# A Helical Minibinder Against a Methyl-Accepting Chemotaxis Protein

The target, a bacterial methyl-accepting chemotaxis protein: MQDDFGTAINPNTSRTITARLDEGDARMTRIEAELRVNTEATEMVRANTAEMLEVFKAAQGAFRVLQWIGRAAKPITYIVMLGTAGIAFWKALMVGGGGR

The starting binder, 94 residues long: SNEEKKQMMRIMKQMMQQKKLKKLMKMTWKIQLKFAKFLLEIVKVGNMSKKMQKKIKKMAMMRLMAQKRFNDKIDKKTKDHKKEQMKLMMMIMN

Structure prediction before any mutation:
């Protein structure tokens, strides 16, 4: 029996509200997905930054001696920047919809 | 009515989700700011060429700007969503 316009005990307004709530749930799911990707990339940055800071602190005395030469600091800076920030940043941009 | 209570509960649930998302956004901003400060500290302590100092400062700024743009986009989306929630809440009440 499909005269279920007997579902007509539900007003048109209630059906409209439910549909808009469904749209809201979909919208929140999309926002949450975008934020989750950004959060994961950020957690990688946090973990890598803490590790790099410890390495930097341990080498800081050596850097003062090498400041006269200057060349040793450049390779360490490049390795840290390229290895951790670049990969995490690039992956976050690719998945996060690209930084405009 | 029972249906109206159910709808109101869905709205409240969506509002709690927004608060959780905003908390996550604050956390990501703090982490990115800490990373930018780390990059600037390396520049300050390291005796680098002026060209390299400029590159690292630019990278730190660009990263912060990218995160800010992302956060602003999400903030706009959540503000628009909250306005819709308030309209639905008013429709349910009357």
């Amino acid at each position: 029996m499909q005269d279920d316009f007997g579902t007509a005990i539900n007003p048109n307004t209630s059906r409209t509200i439910t549909a808009r709530l469904d749209e809201g749930d979909a919208r929140m799911t999309r926002i949450e997905a975008e934020l989750r990707v950004n959060t994961e990339a950020t957690e990688m940055v946090r973990a890598n930054t803490a590790e790099m800071l410890e390495v930097f602190k341990a080498a800081q005395g050596a850097f003062r001696v090498l400041q006269w030469i200057g060349r040793a600091a450049k390779p360490i800076t490049y390795i840290v920047m390229l290895g951790t920030a670049g990969i995490a940043f690039w992956k976050a941009l690719m998945v996060g919809g690209g930084g405009r | 009515s029972n249906e109206e209570k159910k709808q109101m509960m869905r709205i409240m649930k969506q509002m709690m989700q927004q608060k959780k998302l905003k908390k996550l956004m604050k956390m990501t901003w703090k982490i990115q700011l800490k990373f930018a400060k780390f990059l600037l500290e390396i520049v300050k302590v390291g005796n680098m060429s002026k060209k390299m100092q400029k590159k690292i400062k630019k990278m730190a700024m660009m990263r912060l700007m990218a995160q800010k743009r992302f956060n602003d986009k999400i903030d706009k989306k959540t503000k628009d969503h909250k306005k819709e929630q308030m309209k639905l809440m008013m429709m349910i009440m009357n």

The site ran along a helical stretch of the target, where nonpolar Ile17, Leu21, Met28, Ile31, Leu35, Val45 and Phe56 formed a stripe bordered by charged and polar residues. The binder's first helix followed the whole stripe, and its second lay beside the N-terminal portion.

All structures and binding effects described here were computed, not observed. Each candidate was made by swapping binder residues in the running best, initially the starting binder.

## 1. Glutamine 17 to tryptophan

Following this first-helix swap, the binder was predicted to bind more strongly. Gln17 had only grazed target Met28 and Glu32, whereas Trp17 rested against both, reached Thr29 and hydrogen-bonded to Glu32. The broad indole ring probably helped, in this background, by covering more surface. The swap was carried forward.

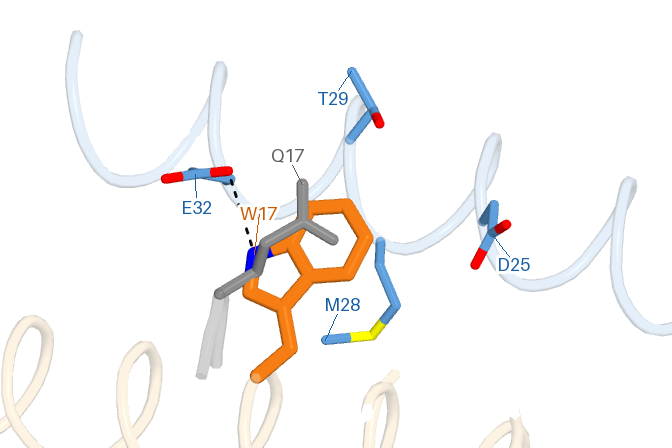
Glutamine 17 to tryptophan, with the old side chain gray, the new one orange, and target Asp25, Met28, Thr29 and Glu32 blue. Each close-up shows one of several predicted models, with close polar atoms joined by dashes; the text goes by what most predictions agree on, which may be fewer bonds.

## 2. Arginine 10 to leucine and methionine 25 to isoleucine

With these two first-helix swaps, predicted binding fell sharply. Leu10 still met target Leu21 but lacked arginine's salt bridges to Asp22 and Asp25, while Ile25 scarcely reached target Leu35, against which methionine had rested. Binder Gln14 also lost its hydrogen bond to target Asp25, although binder Lys6 and Lys13 paired with the aspartates. Neither swap could be blamed alone, and both were dropped.

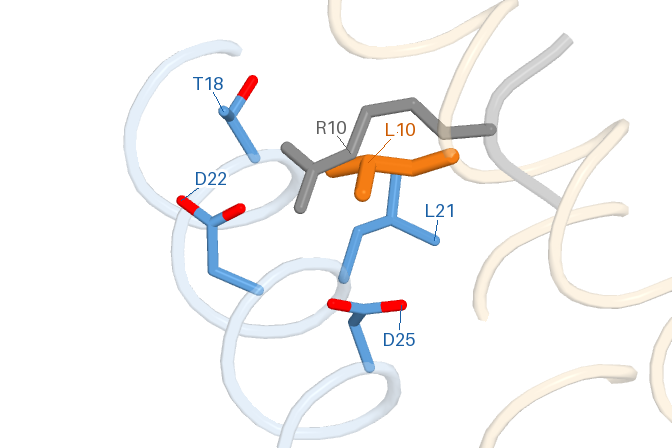
Arginine 10 to leucine, with target Leu21, Asp22 and Asp25.

## 3. Leucine 24 to valine

Following this swap, the binder was expected to bind about as tightly as the running best. On the first helix, Leu24 had lain against target Leu35 and Thr39; the shorter valine merely brushed Thr39. Those contacts seemed dispensable, but with nothing gained, leucine stayed.

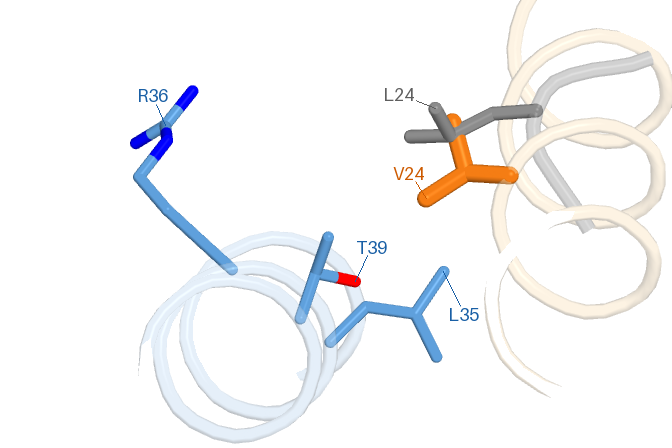
Leucine 24 to valine, with target Leu35, Arg36 and Thr39.

## 4. Arginine 10 to valine and glutamate 84 to glutamine

Taken together, these swaps were predicted to disfavor binding heavily. They removed a charge from each helix: Arg10 had paired with target Asp22 and Asp25, and Glu84 with target Arg20. The candidate could not be placed reliably on the target, so its contacts were unknown. Losing both pairings may have been too costly, and neither swap was kept.

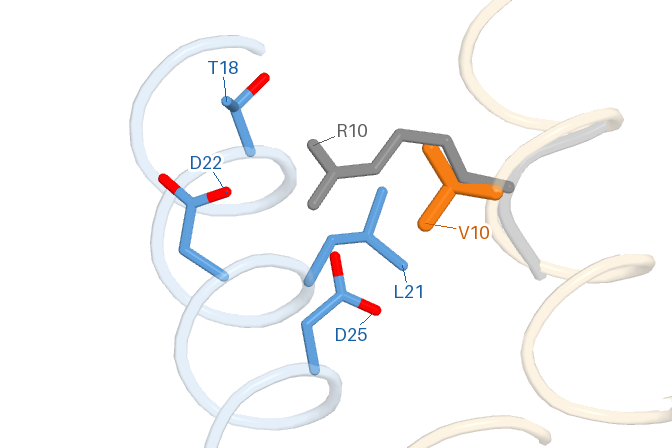
Arginine 10 to valine, overlaid on the earlier pose, with target Leu21, Asp22 and Asp25.

## 5. Glutamine 7 to methionine

The bottom line on this swap was essentially unaffected predicted binding. Early in the first helix, Gln7 had hydrogen-bonded to target Ser14 and Thr18. Methionine gave up those bonds but lay against target Ser14, Ile17 and Leu21, perhaps an even trade of polar for nonpolar contact. Glutamine remained.

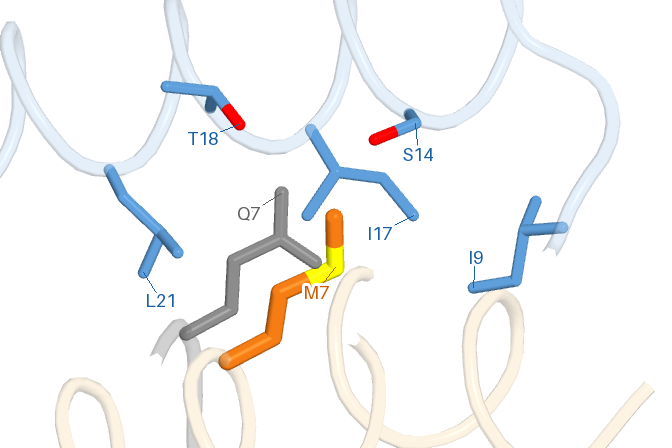
Glutamine 7 to methionine, with target Ser14, Ile17, Thr18 and Leu21.

## 6. Glutamine 18 to isoleucine and histidine 81 to isoleucine

The computed effect of this pair was favorable for binding. Ile18, on the first helix, kept glutamine's contact with target Met28. Ile81, on the second, also met Met28 and exchanged histidine's hydrogen bond to target Arg27 for simple packing. Nonpolar surroundings plausibly suited the methionine, though the credit could not be divided. Both swaps joined the running best.

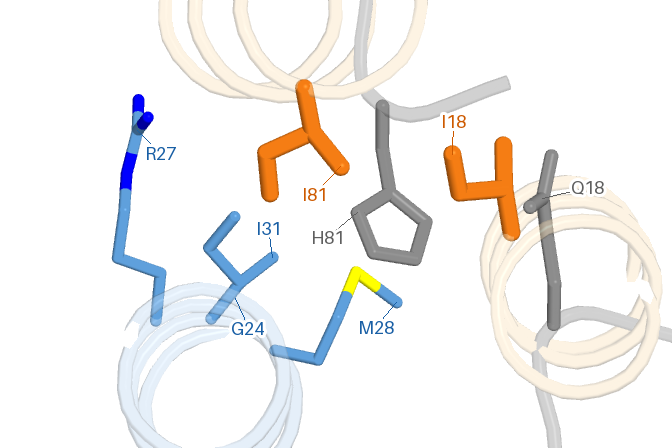
Histidine 81 and glutamine 18, each to isoleucine, with target Gly24, Arg27, Met28 and Ile31.

## 7. Lysine 87 to glutamate

Following this second-helix swap, the binder was predicted to bind about as strongly as before. Lys87 had hardly met target Arg20, while Glu87 formed a salt bridge with it. Binder Glu84 already paired with that arginine, so a second partner may have added little. Lysine stayed.

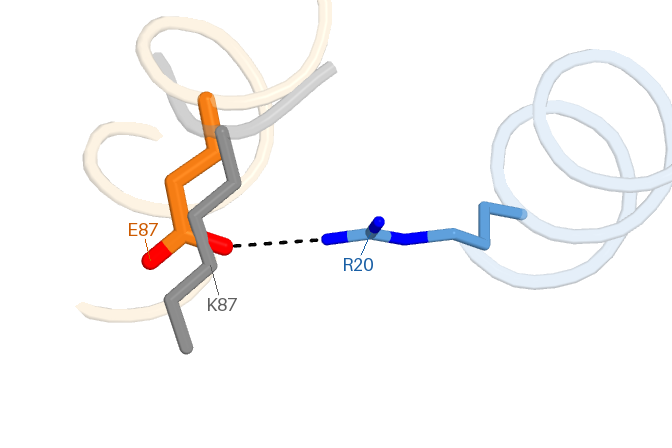
Lysine 87 to glutamate, with target Arg20.

## 8. Glutamate 4 to serine

With this swap, modelled binding stayed put. Near the binder's N-terminus, Glu4 had leaned on Ile9 in a target loop, whereas serine made no lasting contact. The loop contact apparently mattered little, and the swap was not adopted.

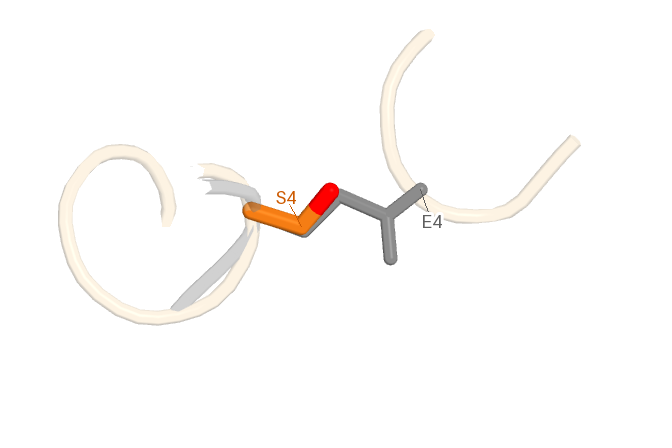
Glutamate 4 to serine, with the old binder overlaid on the new pose and no target residue near enough to draw.

## 9. Leucine 24 to histidine

Following this swap, the binder was expected to hold the target about as tightly as the running best. Histidine kept the contact with target Leu35 and hydrogen-bonded to Thr39. Binder Trp17 and Thr28 each lost a hydrogen bond, possibly offsetting the new one. Leucine was retained.

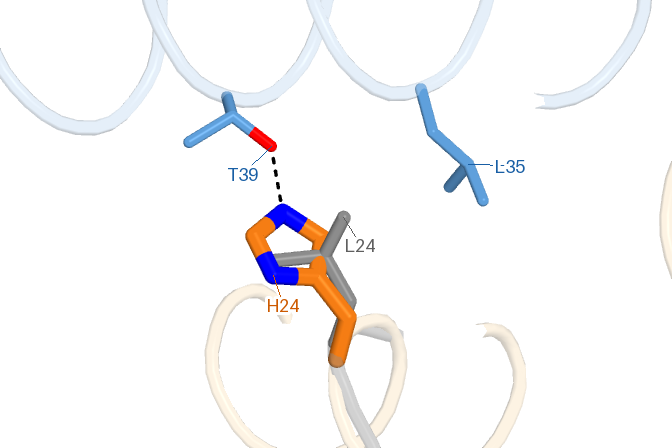
Leucine 24 to histidine, with target Leu35 and Thr39 and the old binder overlaid on the new pose.

## 10. Phenylalanine 70 to glutamine and methionine 91 to tryptophan

Taken together, these second-helix swaps were predicted to disfavor binding. Phe70 had covered target Glu34, Leu35 and Asn38, but in a shifted pose Gln70 only skimmed Val45. Position 91 left target Ile17 for Arg20, and binder Leu21 and Leu24 both lost target Leu35. Either the missing phenyl ring or the added bulk could have displaced the binder. Both swaps were discarded.

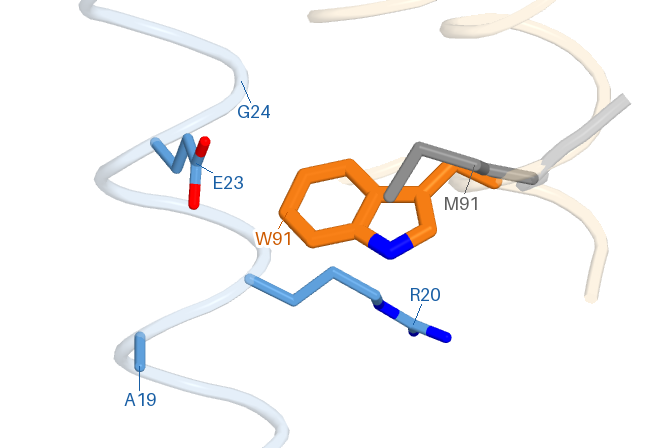
Methionine 91 to tryptophan, with target Ala19, Arg20, Glu23 and Gly24 and the old binder overlaid on the new pose.

## 11. Glutamate 4 to glutamine

The net result of this swap was little change in predicted binding. Glutamine, similar in size but uncharged, met target Ile9 as glutamate had, suggesting that charge was unimportant here. Glutamate stayed.

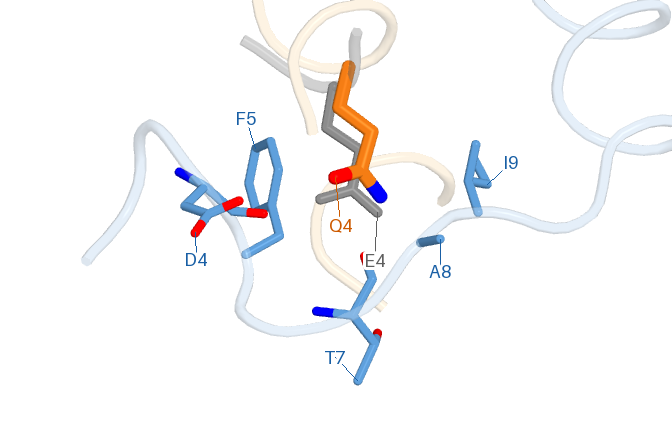
Glutamate 4 to glutamine, with target Asp4, Phe5, Thr7, Ala8 and Ile9.

## 12. Glutamate 3 to aspartate

The computed effect of this swap was neutral for binding. At the tip of the first helix, Glu3 had faintly contacted target Ser14 and Thr18, and the shorter aspartate brushed only Ser14. There was probably little to lose, and the running best stood.

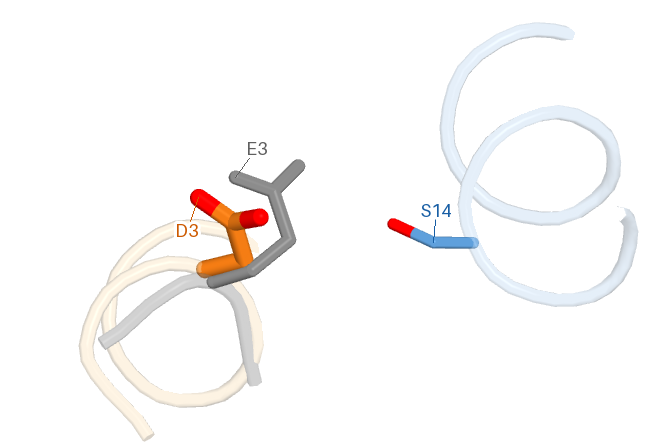
Glutamate 3 to aspartate, with target Ser14 and the old binder overlaid on the new pose.

## 13. Phenylalanine 38 to leucine and isoleucine 81 to tyrosine

Following these swaps, the binder was predicted to bind about as strongly as before. On the first helix, Leu38 kept target Thr49 and traded Leu53 for Arg46 and Ala50. Tyr81 kept target Met28, left Arg27 and hydrogen-bonded to the Gly24 backbone. The swaps may each have been harmless or may have cancelled; neither was kept.

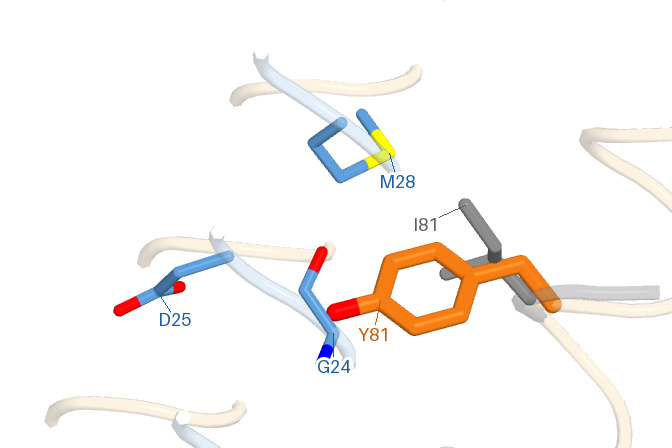
Isoleucine 81 to tyrosine, with target Gly24, Asp25 and Met28 and the old binder overlaid on the new pose.

## 14. Phenylalanine 35 to isoleucine

With this first-helix swap, predicted binding went up. Phe35 had rested on target Val45 and Thr49, whereas Ile35 sat against Thr42, Val45 and Arg46. Binder Lys34, Leu39 and Glu41 gained contacts with target Arg46, Thr49 and Leu53, respectively, suggesting that the smaller side chain let the helices fit together better. The swap was carried forward.

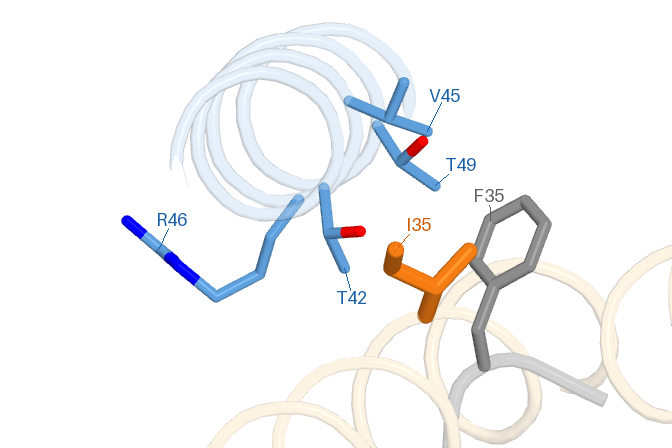
Phenylalanine 35 to isoleucine, with target Thr42, Val45, Arg46 and Thr49.

## 15. Tryptophan 17 to glutamine

Following this reversal, the binder was expected to bind about as tightly as the running best. Glutamine held on to target Met28 but gave up Thr29 and Glu32. The contacts did not explain why tryptophan now mattered less; the intervening swaps may have made it redundant. Trp17 nevertheless stayed.

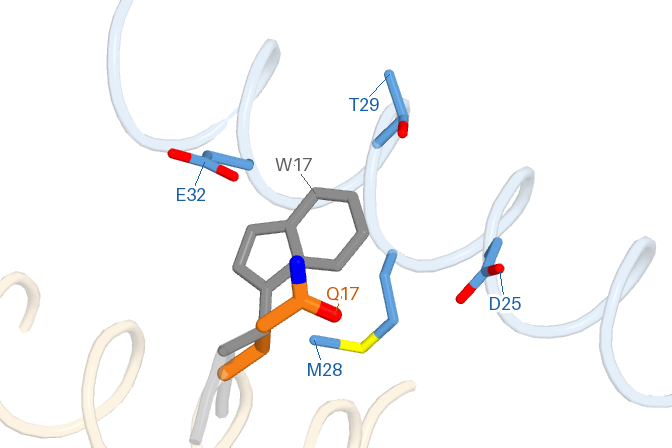
Tryptophan 17 to glutamine, with target Met28, Thr29 and Glu32.

## 16. Isoleucine 31 to glutamate and glycine 46 to serine

Taken together, these first-helix swaps were modelled as binding-neutral. Glu31 lost isoleucine's contact with target Thr42 but formed a salt bridge with Arg46. Binder Ser46 settled against target Phe56, which glycine had scarcely reached. Gains and losses may have balanced, and neither swap was adopted.

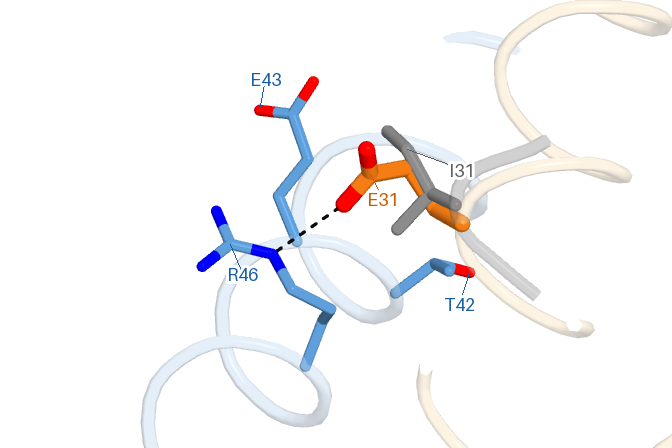
Isoleucine 31 to glutamate, with target Thr42, Glu43 and Arg46.

## 17. Arginine 10 to isoleucine

On balance, this swap left predicted binding unaffected. Isoleucine kept target Leu21 but lost the salt bridges to Asp22 and Asp25, while binder Lys13 paired with the latter. Arg10 thus seemed dispensable here, so its loss alone may not explain candidates 2 and 4. Arginine remained.

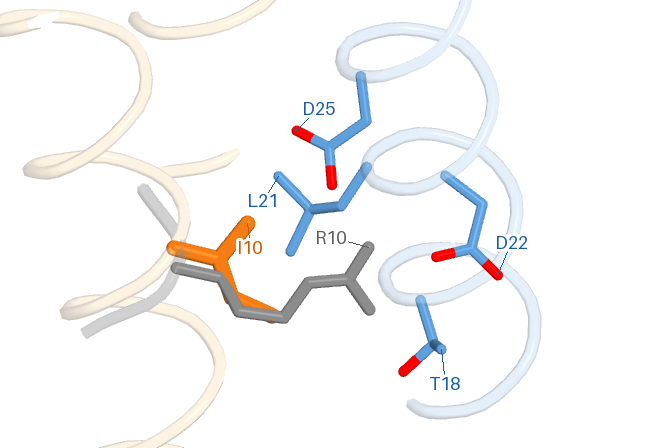
Arginine 10 to isoleucine, with target Leu21, Asp22 and Asp25.

## 18. Phenylalanine 38 to histidine

The predicted effect of this swap was neutral for binding. Phe38 had lain across target Arg46, Thr49 and Ala50. Histidine kept the last two and hydrogen-bonded to Thr49 and the Ala50 backbone, perhaps compensating for its smaller ring. Phenylalanine stayed.

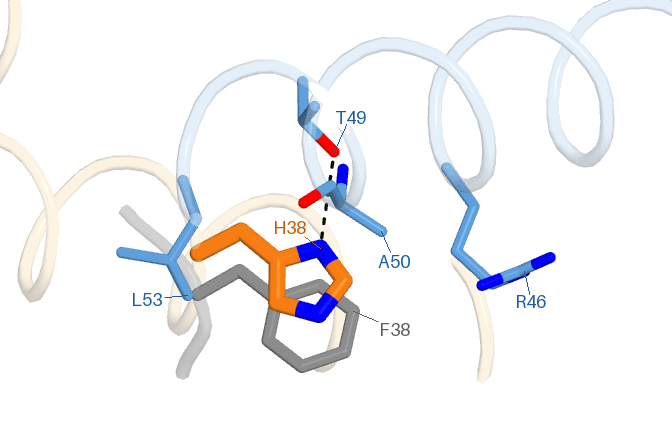
Phenylalanine 38 to histidine, with target Arg46, Thr49, Ala50 and Leu53.

## The best design and what the target wants

Candidate 14, carrying Trp17, Ile18, Ile35 and Ile81, was the best overall. It was predicted to bind far better than the starting binder, through a confidently modelled interface.

Its sequence: SNEEKKQMMRIMKQMMWIKKLKKLMKMTWKIQLKIAKFLLEIVKVGNMSKKMQKKIKKMAMMRLMAQKRFNDKIDKKTKDIKKEQMKLMMMIMN

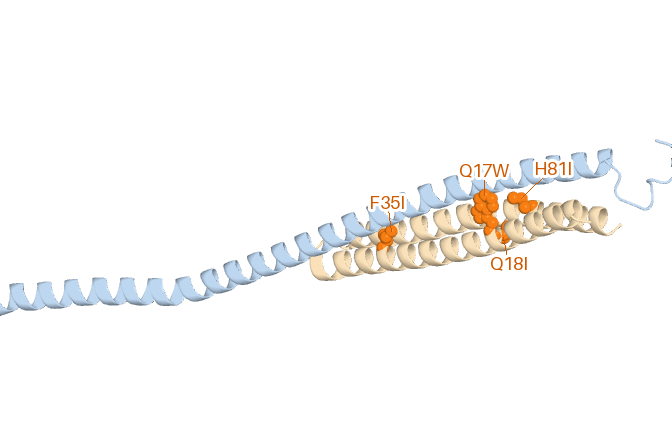
The final complex, with the target pale blue, the binder pale orange and side chains that differ from the start as orange spheres.

The predictions favored nonpolar side chains fitted closely to the target's stripe. The gains came from isoleucine rather than phenylalanine at binder position 35, beside target Val45, and from the pair Ile18 and Ile81 around target Met28. Binder Trp17 helped there too, though it later appeared replaceable.

Binder Leu21, Met25 and Phe70 enclosed target Leu35, while binder Leu88, Met91 and Ile92 covered target Ile17, and binder Ile42 and Val45 met target Phe56; none was varied alone. Along the borders, binder Arg10 paired with target Asp22 and Asp25, binder Lys73 and Lys77 with target Glu34, and binder Glu84 with target Arg20.

The predictions tolerated the swaps tried at binder positions 3, 4, 7, 24, 38 and 87, where new polar bonds brought no clear gain. They argued against replacing Arg10 together with Met25 or Glu84, and against combining a polar residue at position 70 with a bulkier one at 91.